Substitutions in a nanobody directed at a phasin family protein

Target, a phasin family protein from unclassified Hyphomicrobiales: MATEPLSRAVPNEVRDFADRSVEQARKAFGSFMGVVNAAIESESPTAATSSEPAADLSRLALDFAERNVQGAFALAHDMVHATEVSQLLELQREFLETQMKALKNQLRTLERQNEDKRPEVKRP

Starting nanobody, numbered sequentially along the chain: QVQLVESGGGSVQPGGSLRLSCVVSGYTFSYYIVGWFRQVPGKGLEWVSGINLLVDRKYYADSVKGRFTISQDNAKNTVYLQMNSLKPEDTAMYYCAAGRGFRVPGGKYDYWGKGTQVTVSS

The predicted pose of the binder on its target:
């Protein structure tokens, strides 16, 4: 007798709903960020064409924040499609390890950008 | 709609190099991972390399580690696979693929290119 794997204890209909819900939330966030970025470009044309250090730091921080949020949607996608509890646990572990390293690199990048903007006293 | 186009395949002698390109059309954040796969006729697909675009984390199969380098150019929506020190066993049809998940090795890849042939022979 062939039985359906218990890894499908979540009905396909519930899984499909969760998948559509994650995708819907991701698209809504993407649309929101698109409006934000367009508003920034439209309201501040000199900032968009400027090399002002504070404006560059803010755009970099926004990019990192957007990437971090999109990472959560990527994780949610994999969790929805996981077929075993062990896959969920491994996904969570791998995500935490990878995101901690990425956050450290992002912070170093922001710190270097901020250091480059500091005024220098008595330059040669 | 995500579409992928590979290029850069061709024939080289052992020890040679090739750079494959995967141009991904579609809007930003429609996919988060890109993988390179290869297939020898009569055998299944083999995962070769991949990248998580969000965090720029790169992954390689043991068989290509040290010889292949994956990279991305976000401005051109392109992922590259630099293949050095090519061997006859690298001969295969190479495909790029993209997915909406986080995990790269063993990930779910929903979008596939048509492939580009790589031939390494004397």
């Amino acid at each position: 007798m062939a039985t359906e794997p218990l890894s499908r204890a979540v009905p396909n209909e519930v899984r499909d709903f969760a998948d559509r819900s994650v995708e819907q939330a991701r698209k809504a966030f993407g649309s929101f960020m698109g409006v934000v970025n367009a508003a920034i470009e439209s309201e501040s044309p000199t900032a968009a064409t400027s090399s002002e250090p504070a404006a560059d730091l803010s755009r970099l921080a926004l990019d990192f924040a957007e990437r971090n949020v999109q990472g959560a949607f990527a994780l949610a996608h994999d969790m929805v499609h996981a077929t075993e509890v062990s896959q969920l646990l491994e996904l969570q572990r791998e995500f935490l390890e990878t995101q901690m390293k990425a956050l450290k690199n992002q912070l170093r990048t922001l710190e270097r950008q901020n250091e480059d903007k500091r005024p220098e006293v008595k330059r040669p | 709609q995500v579409q992928l186009v590979e290029s850069g395949g061709g024939s080289v002698q052992p020890g040679g190099s090739l750079r494959l390109s995967c141009v991904v059309s579609g809007y930003t954040f429609s996919y988060y991972i890109v993988g390179w796969f290869r297939q020898v006729p009569g055998k299944g697909l083999e995962w070769v390399s991949g990248i998580n675009l969000l965090v720029d984390r790169k992954y390689y199969a043991d068989s290509v580690k040290g010889r292949f380098t994956i990279s991305q150019d976000n401005a051109k929506n392109t992922v590259y696979l630099q293949m050095n020190s090519l061997k006859p066993e690298d001969t295969a049809m190479y495909y790029c693929a993209a997915g909406r998940g986080f995990r790269v090795p063993g990930g779910k890849y929903d979008y596939w290119g048509k492939g580009t042939q790589v031939t390494v022979s004397s």

None of these binders has been made or assayed, and all structures and binding effects are predictions.

1. G101->I replaces a CDR3 glycine that lies in faint contact with target A74, H77 and D78. Per the model, the substitution probably impairs recognition severely, and the starting design remains the template, the best design so far. No reliable binding arrangement emerges. A branched side chain may not fit so close to the target helix, or the loop may need glycine's backbone freedom.

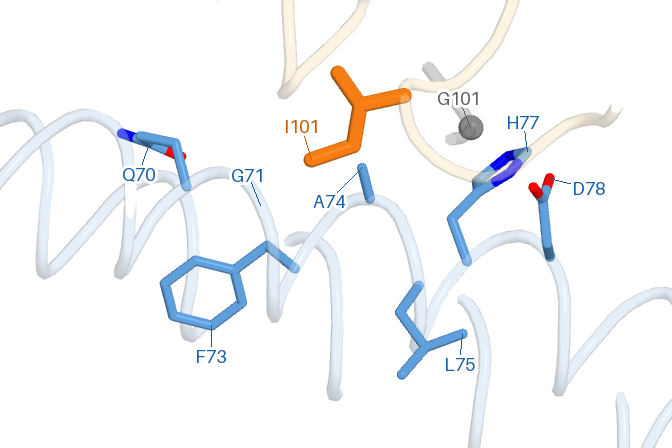
G101->I, overlaid on the earlier design's pose near target A74, H77 and D78, with the old side chain gray, the new one orange and target residues blue. These views use one predicted model apiece and draw its polar contacts as dashes; only those that persist from model to model count as bonds in the text.

2. F29->I, R100->Y and R103->S are combined. In CDR1, F29 rests against target E66 and Q70 and hydrogen-bonds through its backbone to R26. In CDR3, R100 forms a salt bridge with target E23 and contacts H77, while R103 pairs with E90 and E94, contacts L91 and makes a backbone hydrogen bond to D78. The variant is predicted to bind far less strongly than the template. Its placement is uncertain. Removing both arginines from their acidic partners is a plausible cause, but no substitution is isolated.

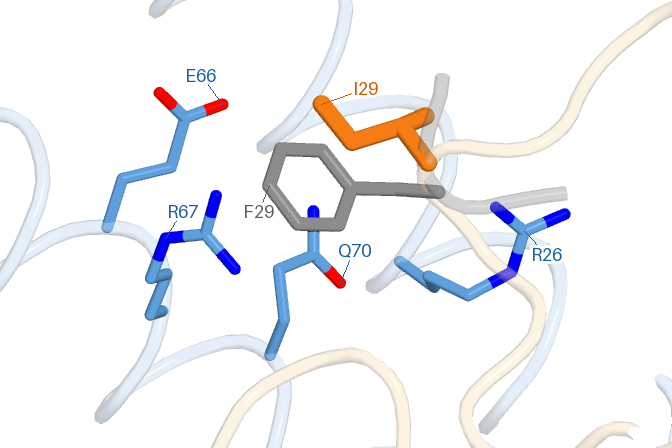
F29->I, overlaid on the earlier design's pose beside target R26, E66, R67 and Q70.

3. K108->R changes a CDR3 lysine lying against target H81. What it produces in the model is tighter binding, and the variant becomes the template. R108 contacts the same histidine, so the contacts alone do not explain the gain. The flat guanidinium group may sit better against the ring.

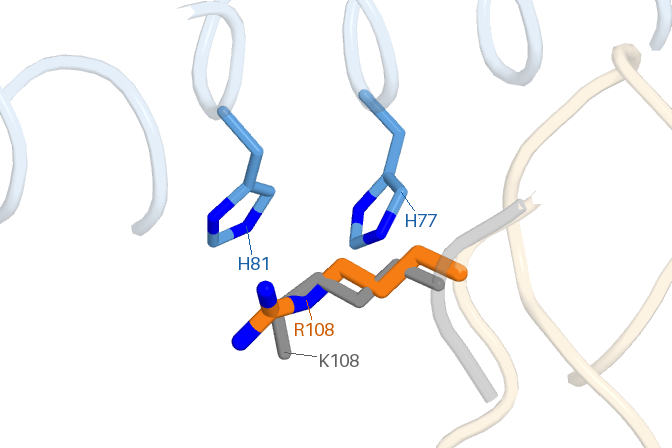
K108->R with target H77 and H81.

4. F29->L, Y32->F and D110->N are combined. F29 contacts target R26, E66 and Q70. Y32, also in CDR1, lies against target R26, Q70 and A74 and hydrogen-bonds to Q70, while D110 in CDR3 only grazes H77. The modelled complex appears less stable than the template's. Neither L29 nor F32 holds a steady contact, N110 still grazes H77, and binder Y31 now meets Q70. A loosened CDR1 is the likely cause, although individual effects cannot be separated.

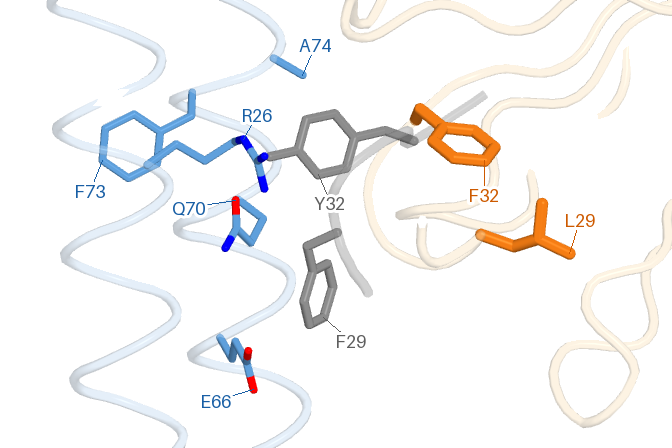
Y32->F and F29->L near target R26, E66, Q70 and A74.

5. S30->H and Y32->F in CDR1 accompany R103->F. S30 brushes target R26, Y32 contacts R26, Q70 and A74, and R103 engages D78, L91 and E94. Per the model, the set probably impairs recognition severely. The nanobody cannot be placed with confidence. Phenylalanine cannot replace the salt bridge to E94, though the CDR1 substitutions may also contribute.

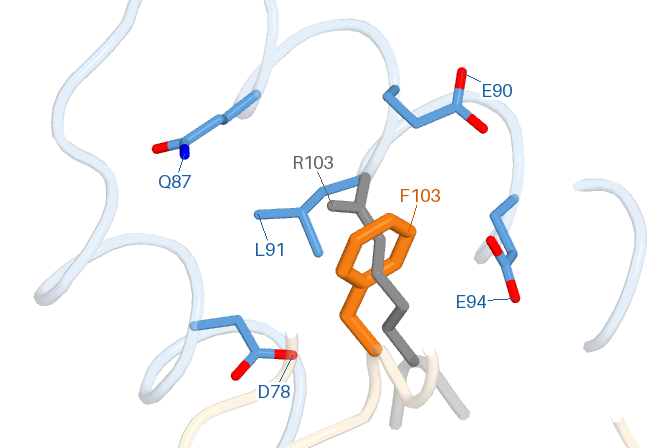
R103->F among target D78, E90, L91 and E94.

6. S30->Q, G101->M and R103->N alter two residues in light contact, S30 at target R26 and G101 at A74, H77 and D78, plus the arginine paired with E94. Predicted binding is much weaker than the template's. No dependable complex is obtained. Bulk at position 101 and lost charge at 103 are both candidate causes.

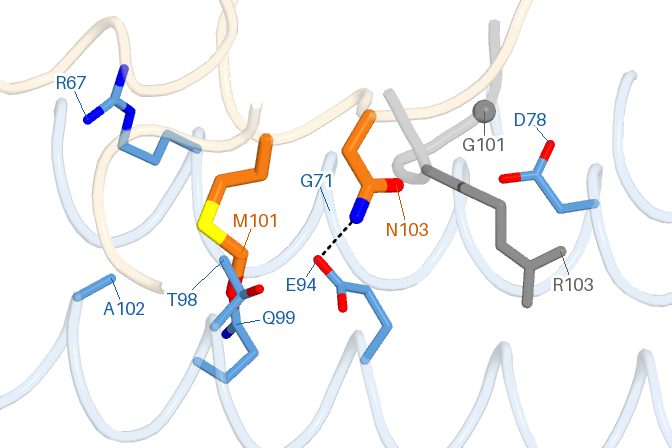
R103->N and G101->M with target residues including D78, E94 and T98.

7. Y59->L, R100->Y and G101->K are combined. Y59 in CDR2 skims target T98, R100 contacts E23 and H77, and G101 sits close to A74, H77 and D78. The computed result is far weaker binding. The model finds no settled orientation. Lysine at 101 apparently does not make up for the charge removed at 100, and may itself crowd the helix.

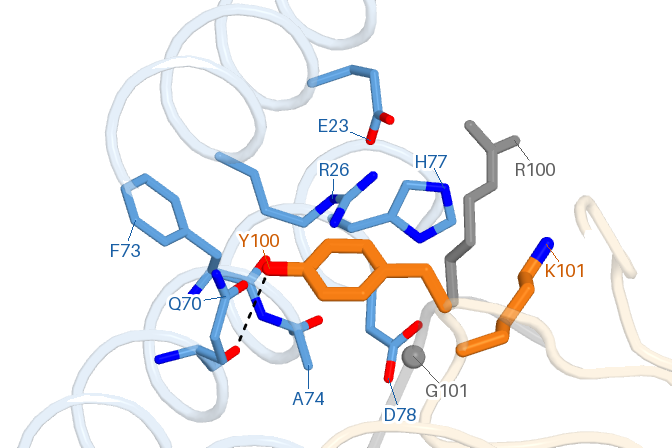
R100->Y and G101->K near target E23, A74, H77 and D78.

8. S30->Q and Y59->S change residues at the fringe of target R26 and T98, respectively. They accompany F102->L in CDR3, where the ring lies against target A74, E94 and F95 and the backbone hydrogen-bonds to D78. The modelled complex appears far less stable than the template's. Its geometry is unresolved. Leucine may fill the ring's site poorly, but this variant does not isolate that effect.

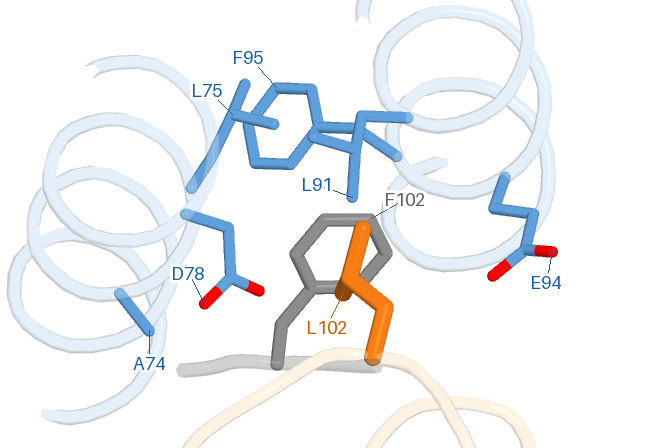
F102->L among target A74, L75, L91, E94 and F95.

9. R57->M replaces a CDR2 arginine that hydrogen-bonds to target T98 but sits near the like charge of K101. Per the model, it probably enhances recognition, and it joins R108 in the template. M57 lies against T98 and K101, and binder L54 gains a backbone hydrogen bond to target R67. Methionine likely relieves the repulsion while offering nonpolar contact to the lysine's hydrocarbon stem.

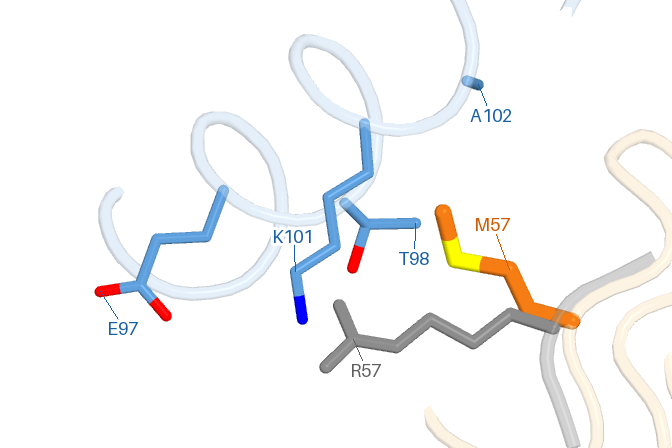
R57->M beside target T98, K101 and A102.

10. Y27->H changes a CDR1 residue with no persistent target contact. The variant is predicted to bind about as strongly as the template, which is retained. H27 also stays clear of the target, consistent with a peripheral position. Binder R100 now lies near the like charge of target R26, with no evident net cost.

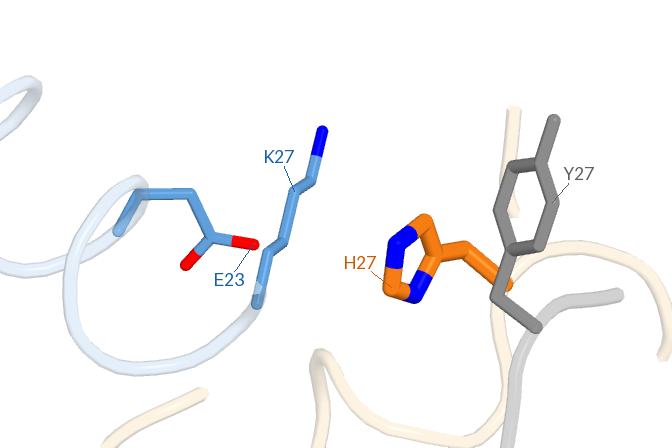
Y27->H with target E23 and K27.

11. R100->T removes the arginine that pairs with target E23 and contacts H77. What this produces in the model is weaker binding. T100 keeps the H77 contact and adds a hydrogen bond there, while binder M57 loses contact with target T98. The new bond apparently cannot compensate for the salt bridge, which needs a long, positive side chain.

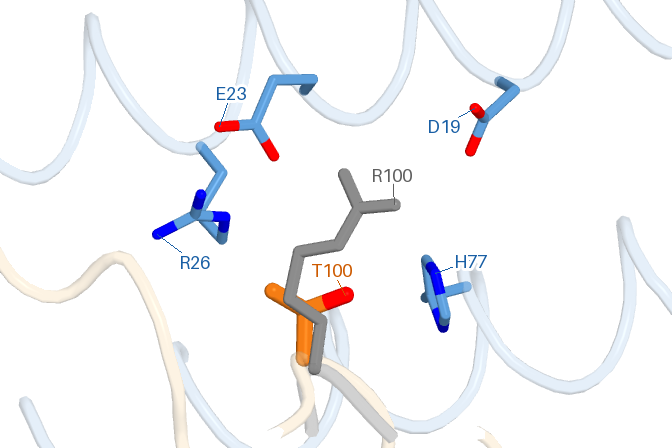
R100->T with target E23, R26 and H77.

12. Y32->H replaces the tyrosine that contacts target R26, Q70 and A74 and hydrogen-bonds to Q70. The modelled complex appears about as stable as the template's, and the substitution is not kept. H32 touches only A74, suggesting that the tyrosine's other interactions add little net stability.

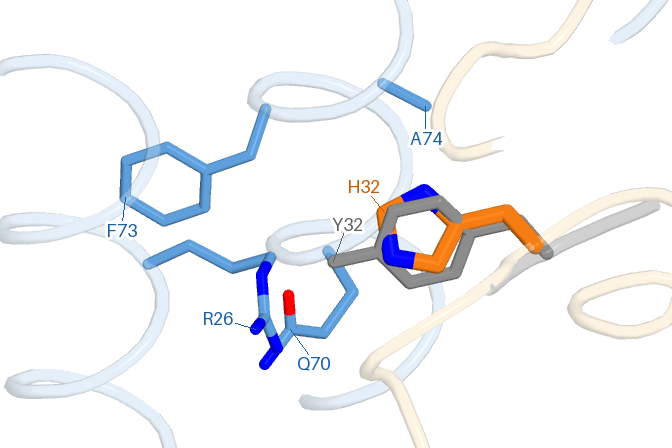
Y32->H near target R26, Q70 and A74.

13. Y32->W puts a larger ring in the same position against target R26, Q70 and A74. Per the model, it probably impairs recognition. W32 contacts Q70 and A74 but loses R26 and the hydrogen bond, and binder L53 loses its backbone hydrogen bond to target R67. Since histidine is tolerated with less contact, the likelier problem is bulk that displaces neighbouring CDR2.

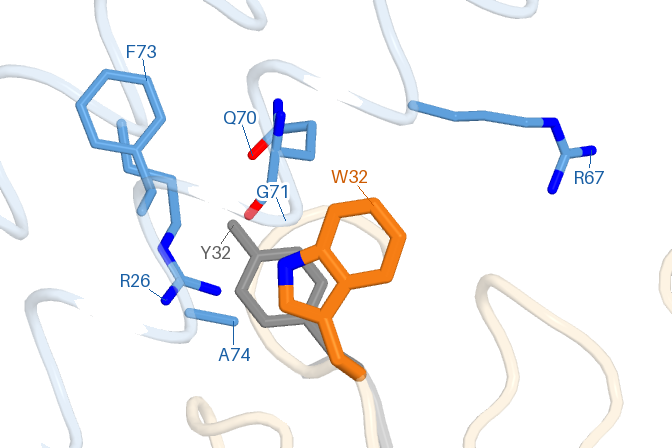
Y32->W near target R26, R67, Q70 and A74.

14. L54->Y changes a CDR2 leucine that lies against target R67 and Q70 and hydrogen-bonds to R67 through its backbone. The variant is predicted to bind less strongly than the template. Y54 contacts R67, G71 and A74, without the hydrogen bond. Binder Y32 loses its contacts with R26, Q70 and A74, while Y31 gains E66 and Q70. The larger ring seems to intrude on the surface that CDR1 occupies.

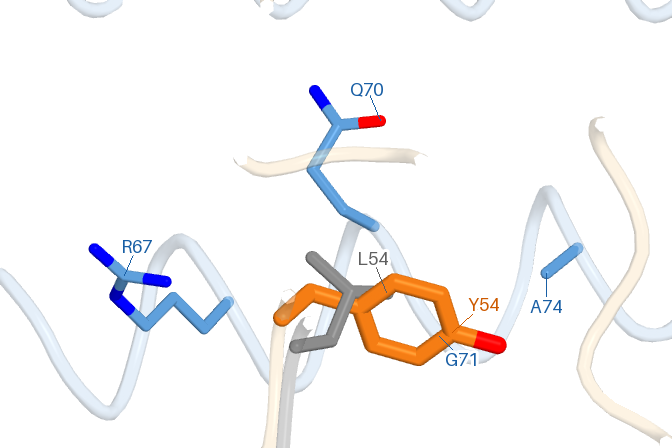
L54->Y along target R67, Q70, G71 and A74.

15. Y27->H, Y32->V and F102->Y are combined. Y27 has no steady partner, and Y32 contacts target R26, Q70 and A74. F102 lies among target A74, L75, D78, L91, E94 and F95, with a backbone hydrogen bond to D78. The computed result is tighter binding, and all three substitutions enter the template. H27 remains free, V32 touches only A74, and binder L54 loses its backbone bond to R67. Y102 contacts G71, A74, F95 and T98, keeps the D78 bond, and adds hydrogen bonds to Q99 and between its own backbone and that of A74. A ring with a polar tip plausibly suits this site. Y27->H alone is about neutral, but the other two are not tried separately, so the credit stays with the set.

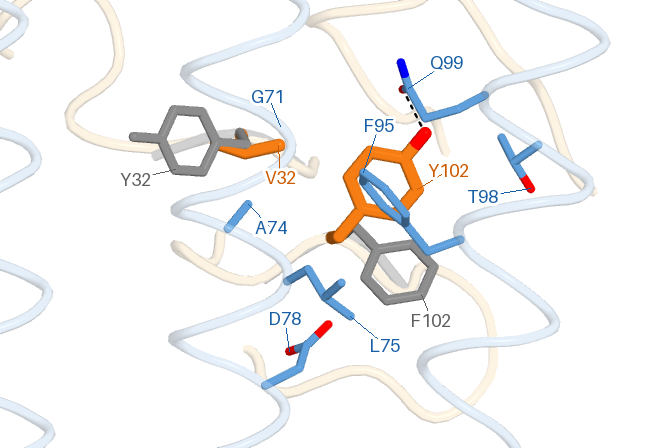
F102->Y and Y32->V with target G71, A74, D78, F95, T98 and Q99.

16. G101->L places leucine where glycine lightly touches target A74, H77 and D78. The modelled complex appears far less stable than the template's. No trustworthy docking results. As with isoleucine, the position seems to lack room for a large side chain or to require a backbone shape that favors glycine.

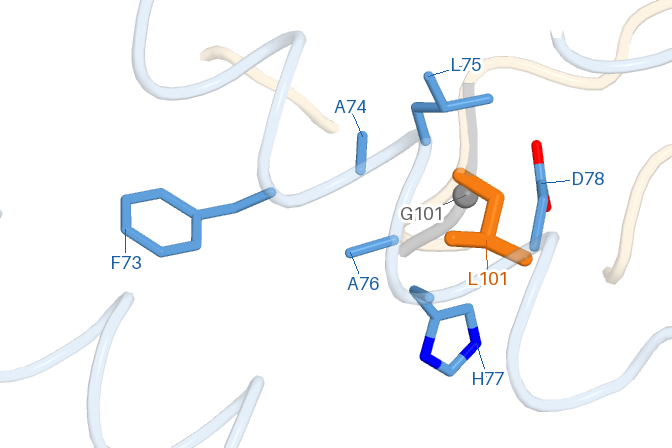
G101->L, overlaid on the earlier design's pose near target A74, H77 and D78.

17. L54->Q introduces a polar side chain of similar size where leucine contacts target R67 and Q70. Per the model, it probably impairs recognition severely. Q54 contacts R67 and G71 and hydrogen-bonds to N68. Binder F29 and R100 gain backbone bonds to Q70 and R26, respectively, but F29 loses its R26 bond and R67 contact, and L53 loses its bond to R67. As with tyrosine, leaving Q70 for G71 coincides with rearranged CDR1 contacts, suggesting that leucine helps seat both loops.

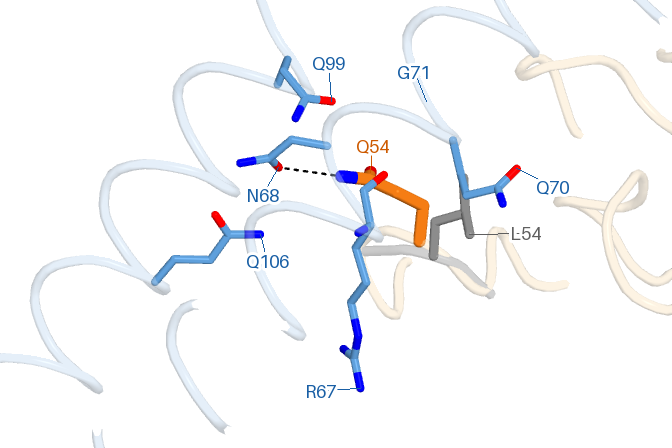
L54->Q near target R67, N68, Q70 and G71.

18. F29->I, V55->A and M57->N are combined. F29 contacts target E66, R67 and Q70 and bonds to R26. In CDR2, V55 rests on target A102, and M57 on T98, K101 and A102. Predicted binding is far weaker than the template's. I29 retains only Q70, A55 merely grazes T98 and A102, N57 hydrogen-bonds to T98 and K101, and binder L53 loses its bond to R67. The combined loss of nonpolar contact probably outweighs the new hydrogen bonds.

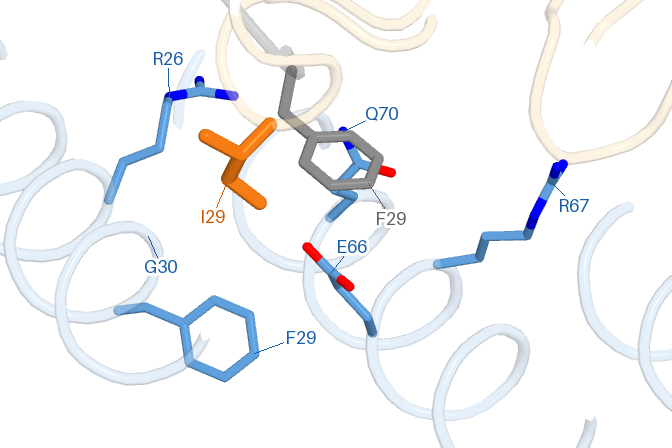
F29->I near target R26, E66, R67 and Q70.

The best design is variant 15, which carries Y27->H, Y32->V, R57->M, F102->Y and K108->R. It has a confidently modelled interface and is predicted to bind far better than the starting nanobody.

Final sequence: QVQLVESGGGSVQPGGSLRLSCVVSGHTFSYVIVGWFRQVPGKGLEWVSGINLLVDMKYYADSVKGRFTISQDNAKNTVYLQMNSLKPEDTAMYYCAAGRGYRVPGGRYDYWGKGTQVTVSS

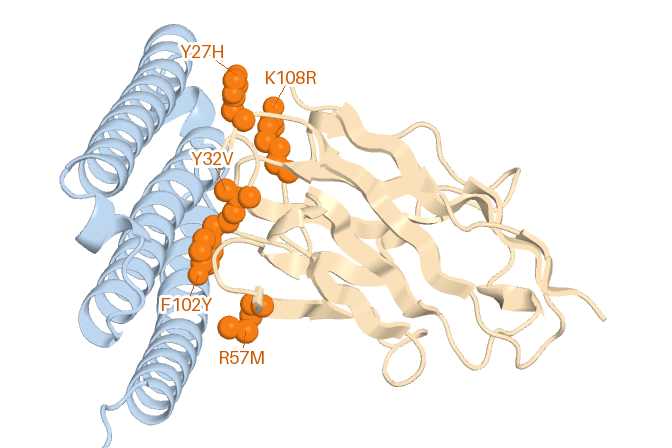
The final complex, with the target pale blue, the binder pale orange and side chains that differ from the start as orange spheres.

Against this helical surface, the predictions favor a CDR3 with glycine at 101 and an aromatic residue at 102, where tyrosine reaches target F95 and Q99. Arginines at 100 and 103 pair with target E23 and E94, and arginine is preferred to lysine at 108, against H81. Evidence for positions 102 and 103 comes only from combined substitutions.

In CDR2, the predictions favor leucine at 54 against target R67 and Q70, and methionine at 57 against T98 and K101. The backbone bond from binder L53 to target R67 is lost in several variants predicted to be weaker. Binder F29 and V55 appear worth keeping, although neither is changed alone. Position 32 accepts smaller residues that still touch target A74, and position 27 accepts histidine.

The predictions disfavor large side chains at 101, tryptophan at 32, tyrosine or glutamine at 54, positive charge beside target K101, and removal of the CDR3 salt bridges.